Mutating a nanobody against a cyclase family protein

The target, a cyclase family protein from Actinomycetes: MPVFPGDPGFAAEPAATVAGDGFAVTRLHLGTHTGTHVDAPAHVVPGGPTVEELPLELFSGTALVLDVRGRAVIEAEDVRPAAGARIVLLRTGWDGFAGTGREFDHPFLTAAAARALRAGGTRTTGIDAASVDGPGTLAAHRVLLGTRPDPGVVVENLRGLEGLPAEVEFCAFGWALTGGDGSPVRAVARPAR

The starting nanobody: QVQLVESGGALVQPGGSLRLSCAASGFTGPFSLSRWYRQAPGKEREWVAGIFRSGSDKSYEDSVKGRFTISRDDARNTVYLQMNSLKPEDTAVYYCAKLGGGRADDLKDYWGQGTQVTVSS

Folding the sequences together gives this model.
Amino acid sequence: MPVFPGDPGFAAEPAATVAGDGFAVTRLHLGTHTGTHVDAPAHVVPGGPTVEELPLELFSGTALVLDVRGRAVIEAEDVRPAAGARIVLLRTGWDGFAGTGREFDHPFLTAAAARALRAGGTRTTGIDAASVDGPGTLAAHRVLLGTRPDPGVVVENLRGLEGLPAEVEFCAFGWALTGGDGSPVRAVARPAR
Amino acid sequence: QVQLVESGGALVQPGGSLRLSCAASGFTGPFSLSRWYRQAPGKEREWVAGIFRSGSDKSYEDSVKGRFTISRDDARNTVYLQMNSLKPEDTAVYYCAKLGGGRADDLKDYWGQGTQVTVSS
């Protein structure tokens, strides 16, 4: 599972096995932002909404897949077509670099691009890269996530945006973690209708 | 040869209602999302409302939520903006738009000529 540098590592160990116990159980150790995951405003805003407090429509609905491949920096002009989409999935193609040593050299949003997304009604922003931000900053996160009364979410480490049509039905519910600043998700999409 | 033509702009009193129409012709390609924008005098053009081709998901800028409703009629290839409880600050030229992808995208942006809405007593 992808782990952002400096975050808690992923570990999994058997607690029971089918062969030994008649059923399998695995103990997991992971961060709330390990692998494909959703960020809640509590991730960057003290006292912000946690994952279990957020409106469910932030985690599912019709999404626009926006192709931003070939950009090192995603600027406000690049997200112009997102206006009117509550859920936007940014296709950078960086899921193709997983395990290559380049997975953290990904494109990122400027703060202005994040503001443009929210100004156009976007409240859920997904990306097929490790982060919406570049190194050393959370500026895009803060803008996208916001807080009460108008929170947003961010979904990172998406995979498989290549080949999707522009309009899809998207779902990425997290665990209902009390106090959760984020959660692992299984993000899925299918063509709309 | 996409063409977008807005209509329905008028002078109305505060509290009044208008219905704007955006008729599209030559519409092809992957434009899944139709939008309304407005531009008040001396202001930048701002997004107002959007609707996906599926028709089920609609979105609104905060200041118009609960007052404006976007809808579509596929048979007429037309998108509508129903504007209720109009306020003087809603005074603007209203545009419909279909926007292409990012900078490297082959798709072009398409804008109508605009229709004037004036809300004053």
């Amino acid at each position: 599972m992808p782990v952002f540098p400096g975050d808690p590592g992923f570990a999994a160990e058997p607690a029971a096995t089918v062969a030994g116990d008649g059923f399998a159980v695995t103990r997991l150790h992971l961060g709330t932002h390990t692998g494909t995951h959703v960020d809640a405003p509590a991730h960057v805003v003290p006292g912000g909404p946690t994952v279990e407090e957020l409106p469910l429509e932030l985690f599912s609905g019709t999404a626009l897949v926006l192709d931003v491949r070939g950009r090192a920096v995603i600027e406000a002009e690049d997200v112009r077509p997102a206006a009117g989409a509550r859920i936007v999935l940014l296709r950078t193609g960086w899921d193709g670099f997983a395990g290559t040593g380049r997975e953290f050299d990904h494109p990122f949003l400027t703060a202005a691009a994040a503001r443009a997304l929210r100004a156009g009604g976007t409240r859920t922003t997904g990306i097929d890269a490790a982060s919406v931000d570049g190194p050393g900053t959370l500026a895009a996160h803060r803008v996208l996530l916001g807080t009460r009364p108008d929170p947003g979410v961010v979904v990172e480490n998406l995979r498989g945006l290549e080949g999707l049509p522009a309009e899809v039905e998207f779902c990425a519910f997290g665990w209902a973690l009390t106090g959760g600043d984020g959660s692992p998700v299984r993000a899925v999409a299918r063509p709309a209708r | 040869q996409v063409q977008l033509v807005e209509s329905g702009g008028a002078l109305v009193q505060p509290g009044g209602s208008l219905r704007l129409s955006c008729a599209a012709s030559g519409f092809t390609g992957p434009f899944s999302l139709s939008r309304w924008y407005r531009q008040a005098p001396g202001k930048e053009r701002e997004w107002v409302a959007g609707i996906f081709r599926s028709g089920s998901d609609k979105s609104y800028e905060d200041s118009v939520k609960g007052r404006f409703t976007i809808s579509r009629d596929d048979a007429r290839n037309t998108v509508y903006l129903q504007m209720n409880s109009l306020k003087p600050e809603d005074t603007a030229v209203y545009y419909c738009a279909k926007l292409g992808g990012g900078r490297a995208d082959d798709l072009k942006d398409y804008w109508g000529q605009g229709t004037q809405v004036t809300v004053s007593s």

The site on the target includes a strand carrying Thr62, Ala63 and Leu64, a helix and loop running from Arg80 to Arg86, and a neighboring stretch around Ala166 and Glu167. Small and nonpolar residues lie among charged ones. The starting binder meets this surface with all three of its binding loops (CDR1, CDR2 and CDR3) and with framework residue Trp47. Residues are numbered sequentially along each chain, not by an antibody scheme.

All structures here are models, and the changes in binding are predictions that no experiment has checked. Each variant is compared with its parent, the best design up to that point.

1. What happens on changing the binder's leucine 33 to threonine, in CDR1? Computed binding goes down sharply. Leu33 rests against the target's Gly84 and Ala85, whereas the threonine variant cannot be placed on the target with confidence. A shorter, more polar side chain may cover this loop poorly, though there are no reliable new contacts to confirm that. The parent keeps leucine.

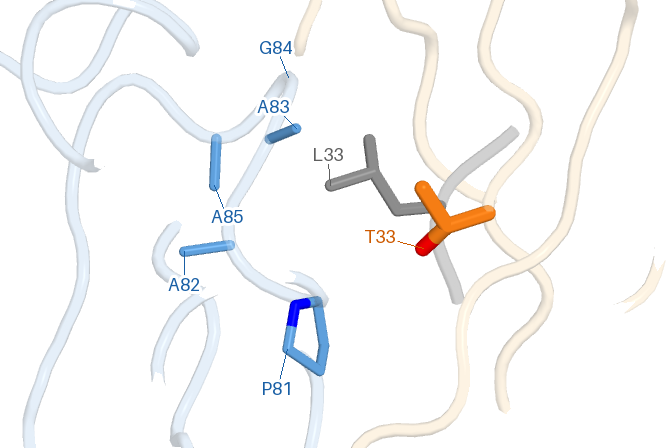
Leucine 33 to threonine, laid onto the parent's pose near target residues Pro81 to Ala85, with the old side chain gray, the new one orange and the target's residues blue. The close-ups each come from a single predicted structure, whose polar contacts are dashed; the description keeps to bonds found in a majority of the models.

2. How does mutating arginine 103 to tyrosine, in CDR3, affect the binder? Computed binding stays about level. Arg103 forms salt bridges with the target's Glu75, Glu77 and Asp78, but also lies against the like-charged Arg71. Tyr103 instead leans on the target's Ala166. The lost attraction may be offset by relief from repulsion and by the new contact. The mutation is not kept.

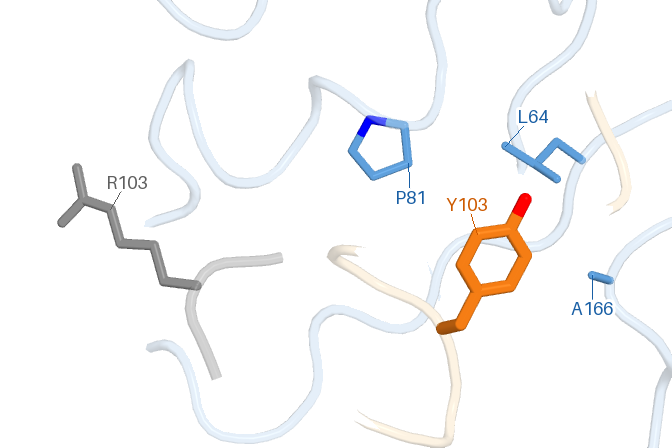
Arginine 103 to tyrosine, with the parent laid onto the new pose, near target residues Leu64, Pro81 and Ala166.

3. What follows from changing serine 32 to isoleucine in CDR1? The variant comes out ahead in the prediction. Ser32 only grazes the target's Ala166 and Glu167, while Ile32 sits snugly against both. The larger nonpolar side chain probably fills space that serine leaves open, enough to outweigh a lost contact between binder Leu99 and target Pro81. This variant becomes the parent.

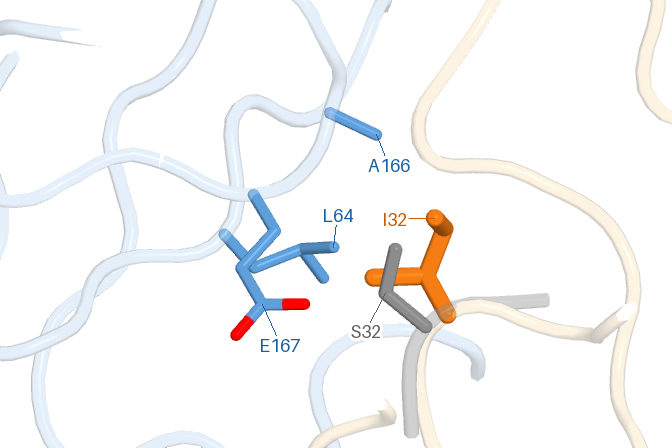
Serine 32 to isoleucine, beside target residues Leu64, Ala166 and Glu167.

4. Where does changing glycine 102 to phenylalanine, in CDR3, leave the design? It comes out far behind in the prediction. Gly102 skims the target from Val65 to Asp67. Phe102 presses on the target's Leu64 and Ala166 and gains a main-chain hydrogen bond with Asp67, but binder Ile32 loses its own contact with Ala166. The ring may be crowding its neighbors, so added contacts need not mean a better fit. Glycine stays.

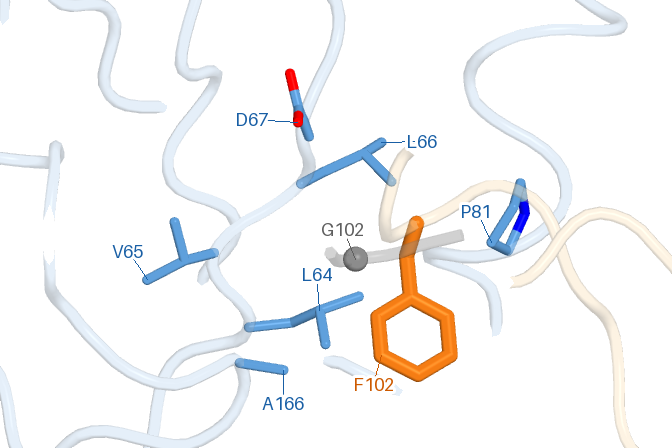
Glycine 102 to phenylalanine, with target residues Leu64 to Asp67, Pro81 and Ala166.

5. What is the effect of alanine 104 to tyrosine, also in CDR3? Variant and parent finish roughly even in the prediction. Ala104 has no lasting contact with the target in this parent. Tyr104 reaches the target's Arg69, and binder Ile32 picks up target Leu64, yet these additions appear to bring little net benefit. The parent is unchanged.

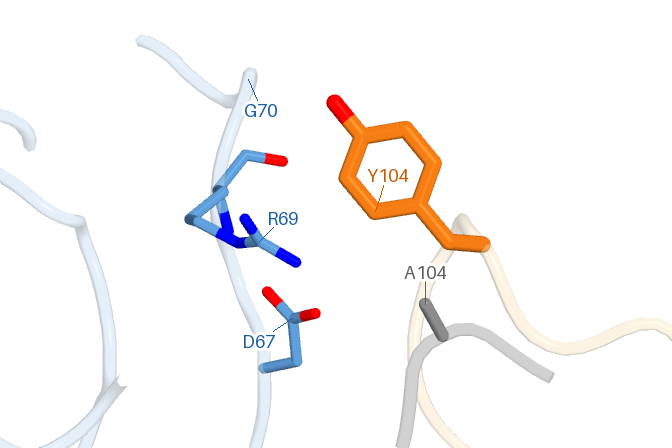
Alanine 104 to tyrosine, with the parent laid onto the new pose, near target residues Asp67, Arg69 and Gly70.

6. How does the binder fare with leucine 33 to histidine? Computed binding goes down steeply. Leucine's contact with the target's Gly84 and Ala85 gives way to a model with no dependable binding position. Histidine is bulkier than threonine, so lost size alone is an unlikely explanation; polarity or shape probably matters too. Leu33 remains.

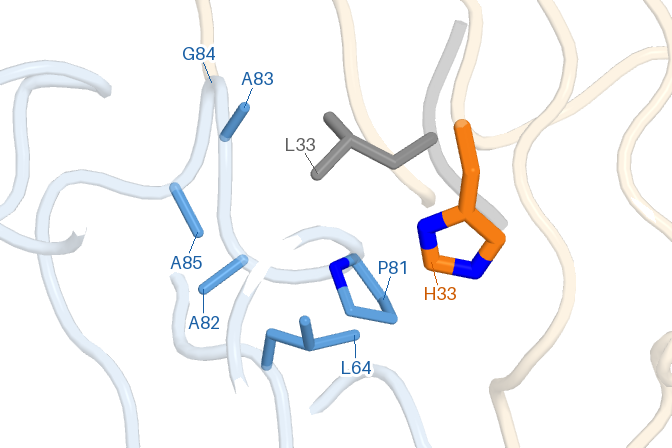
Leucine 33 to histidine, laid onto the parent's pose, near target residues Leu64 and Pro81 to Ala85.

7. What comes of changing phenylalanine 52 to leucine in CDR2? The prediction puts this variant far behind. Phe52 spans the target's Thr62, Ala63, Leu64, Ala85 and Glu167, linking separate stretches of the site. With leucine, the binder's placement becomes uncertain. Since leucine is also nonpolar, the breadth and flatness of the ring seem to matter. The parent retains Phe52.

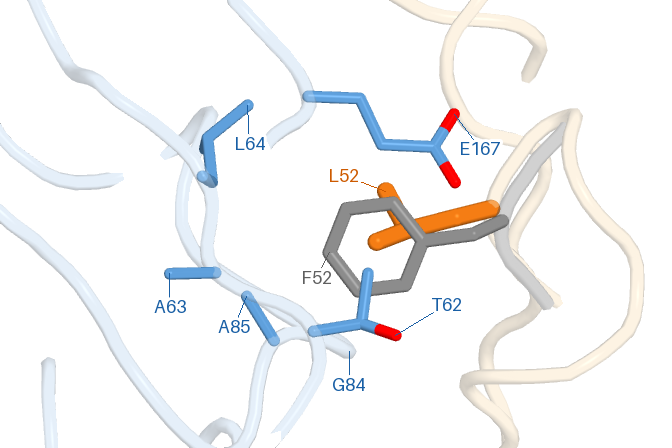
Phenylalanine 52 to leucine, laid onto the parent's pose, among target residues Thr62 to Leu64, Ala85 and Glu167.

8. What does phenylalanine 52 to serine do in the binder? Computed binding goes down by a wide margin. No trustworthy arrangement of the complex emerges, so serine's contacts are unknown. A small hydroxyl side chain presumably leaves bare much of the patch around the target's Leu64 and Ala85 that the ring covers. The mutation is dropped.

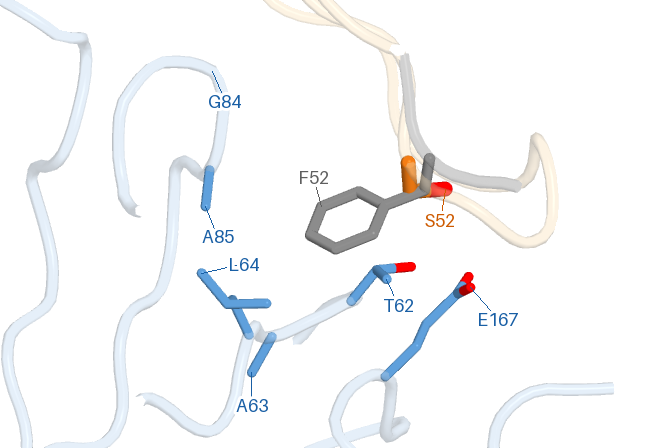
Phenylalanine 52 to serine, laid onto the parent's pose, among target residues Thr62 to Leu64, Ala85 and Glu167.

9. How does aspartate 57 to glutamate, in CDR2, compare with the parent? Computed binding goes up substantially. Both acids lie against the target's Thr62 and form a salt bridge with its Arg86. Elsewhere, binder Arg35 gains contact with target Ala83, and binder Leu33 loses target Ala85. The extra methylene may let the carboxylate sit more comfortably, but the contacts do not explain so large a gain. Glu57 joins Ile32 in the new parent.

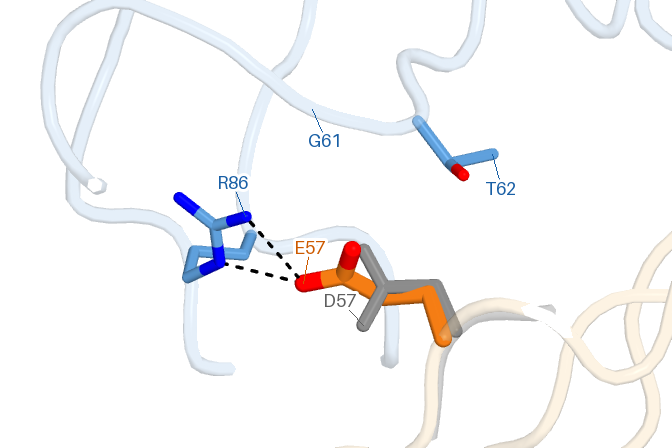
Aspartate 57 to glutamate, beside target residues Gly61, Thr62 and Arg86.

10. What results from mutating arginine 35 to methionine in CDR1? The variant comes out behind in the prediction. Arg35 donates hydrogen bonds to the target's backbone at Pro81 and Ala83. Met35 lies against the same residues, but its side chain has no donor for their carbonyl oxygens. Nonpolar contact appears to be an incomplete substitute, and arginine stays.

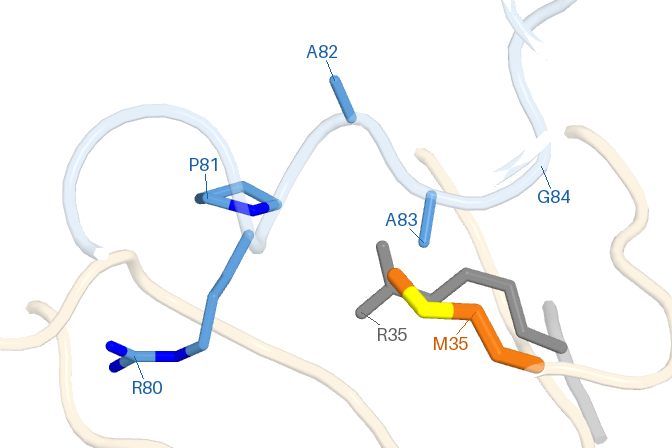
Arginine 35 to methionine, alongside target residues Arg80 to Gly84.

11. How does the design respond to aspartate 109 to glutamate in CDR3? Computed binding goes up. Asp109 pairs with the target's Arg80 in the starting design but has no stable partner in this parent, and Glu109 merely brushes target Pro81. Meanwhile binder Ala104 meets target Ala166, and binder Arg35 loses its packing against target Ala83. The benefit may come indirectly from a shift in CDR3, as glutamate's own contact explains little. Glu109 is carried forward.

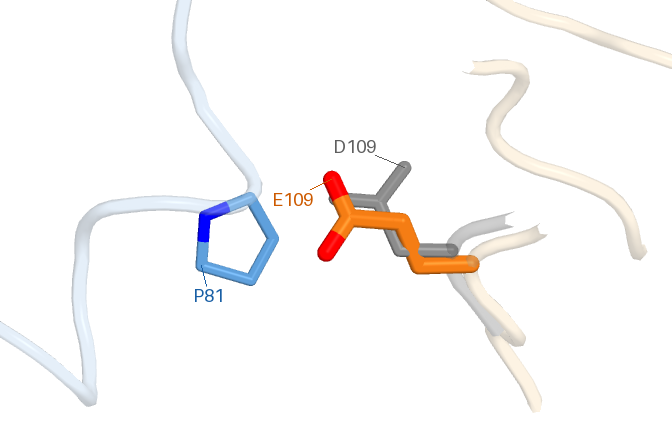
Aspartate 109 to glutamate, near target residue Pro81.

12. What happens with leucine 33 to glutamine in the binder? It falls far behind in the prediction. Gln33 keeps leucine's contact with the target's Gly84 and adds a hydrogen bond to that backbone. However, binder Phe52 loses target Ala63 and Leu64, while binder Glu57 trades packing on target Thr62 for hydrogen bonds. The new polar bonds seem not to repay the disturbed packing. As with threonine and histidine, a more polar residue fares poorly here, and leucine is kept.

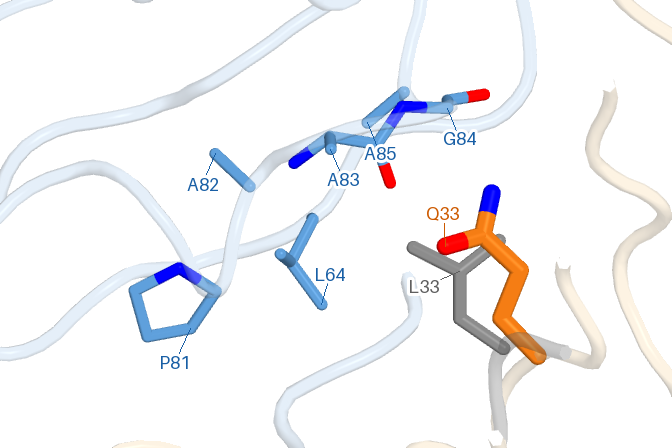
Leucine 33 to glutamine, with target residues Leu64 and Pro81 to Ala85.

13. Where does glutamate 57 to serine leave the binder? Computed binding is about the same. Ser57 still touches the target's Thr62 but has no salt bridge with Arg86, so that bridge appears dispensable. The earlier gain from glutamate may therefore owe more to removing an awkwardly placed aspartate than to better charge pairing. The parent keeps Glu57.

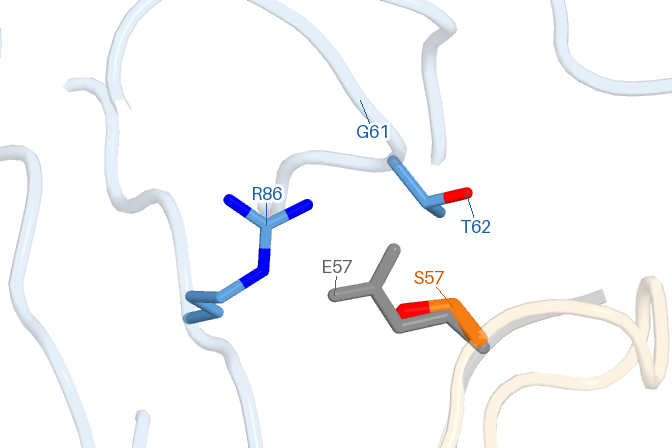
Glutamate 57 to serine, beside target residues Gly61, Thr62 and Arg86.

14. What is the outcome of arginine 35 to tyrosine in CDR1? Computed binding goes down a long way. Arginine's hydrogen bonds to the target's Pro81 and Ala83 disappear, and the ring hardly meets either residue. Binder Ile32 also loses target Ala166, and a new salt bridge from binder Glu109 to target Arg80 does not compensate. A rigid ring probably follows this backbone less well than flexible arginine or even methionine. Arg35 is retained.

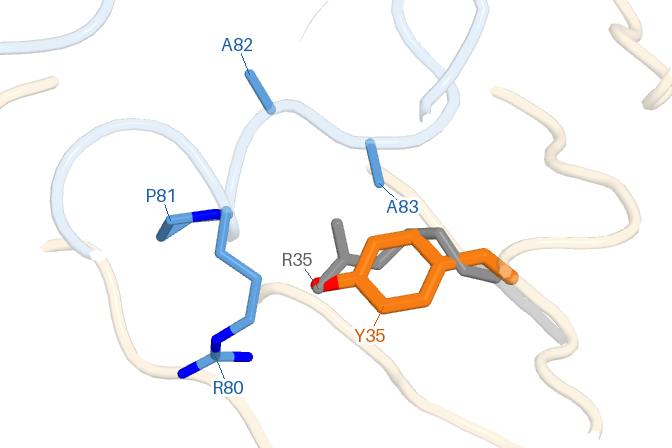
Arginine 35 to tyrosine, alongside target residues Arg80 to Ala83.

15. How does glycine 102 to valine, in CDR3, turn out? The prediction shows little difference. In the current parent, Gly102 makes a main-chain hydrogen bond with the backbone of the target's Ala166, and Val102 preserves it. Such a bond needs no particular side chain, and there seems to be room for valine, although the larger phenylalanine fares poorly in an earlier parent. Glycine remains.

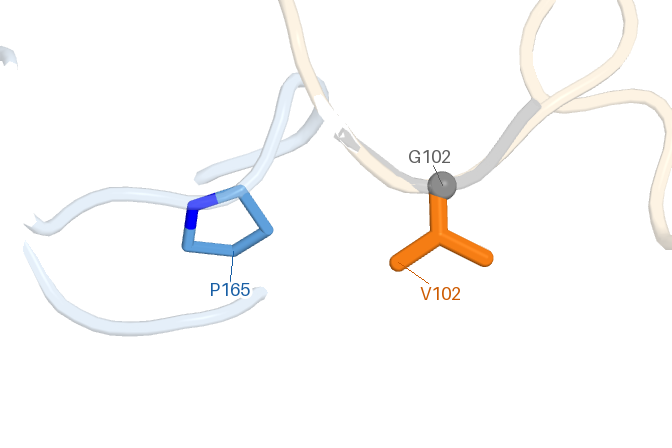
Glycine 102 to valine, near target residue Pro165.

16. What does changing leucine 107 to isoleucine in CDR3 bring? Computed binding holds roughly steady. Either side chain rests on the target's Ala166, although binder Ala104 loses its contact with that residue in the variant. The isomers are alike in size and nonpolar character, which probably makes them interchangeable here. The parent stands.

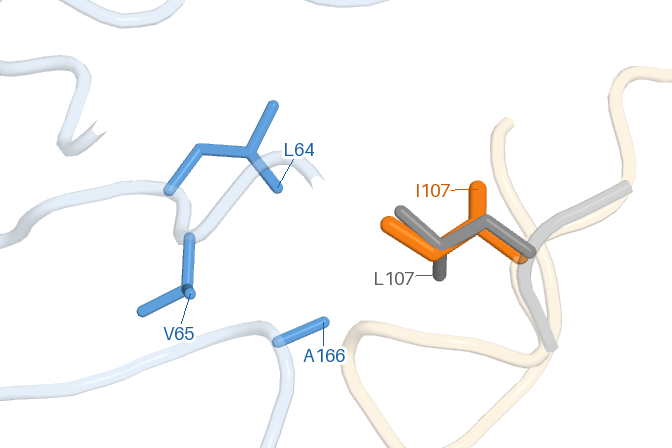
Leucine 107 to isoleucine, with target residues Leu64, Val65 and Ala166.

The best design is variant 11, which combines serine 32 to isoleucine, aspartate 57 to glutamate and aspartate 109 to glutamate. It comes out far ahead of the starting nanobody in the prediction, and its interface is modeled with confidence.

Its sequence: QVQLVESGGALVQPGGSLRLSCAASGFTGPFILSRWYRQAPGKEREWVAGIFRSGSEKSYEDSVKGRFTISRDDARNTVYLQMNSLKPEDTAVYYCAKLGGGRADDLKEYWGQGTQVTVSS

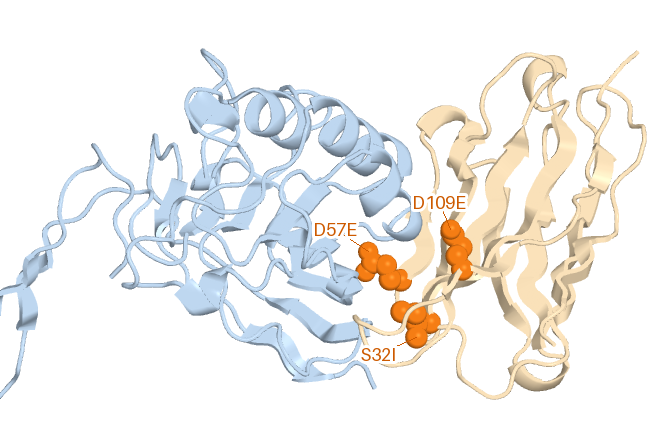
The whole final complex, with the target pale blue, the binder pale orange and the side chains that differ from the start as orange spheres.

Against this target, the predictions favor nonpolar side chains over the site's small and hydrophobic residues. On the binder, that means an aromatic Phe52 across the target's Thr62 to Leu64 and Ala85, Leu33 against Gly84, and Ile32 against Ala166. They also favor a long hydrogen-bond donor, Arg35, facing the target's backbone at Pro81 and Ala83. The binder's Trp47 covers the target's Ala83, Gly84, Gly120 and Gly121, and the binder's Arg53 and Ser54 engage Glu167, but no variant tests these positions.

Glutamate is preferred to aspartate at binder positions 57 and 109, although serine serves about as well at 57 and neither gain is traceable to a salt bridge. CDR3 tolerates valine at 102, tyrosine at 103 or 104, and isoleucine at 107, without predicted benefit. The predictions argue against polar replacements at 33, smaller nonaromatic residues at 52, methionine or especially tyrosine at 35, and a bulky ring at 102. A new hydrogen bond or salt bridge seems worth little here when it comes at the expense of existing packing.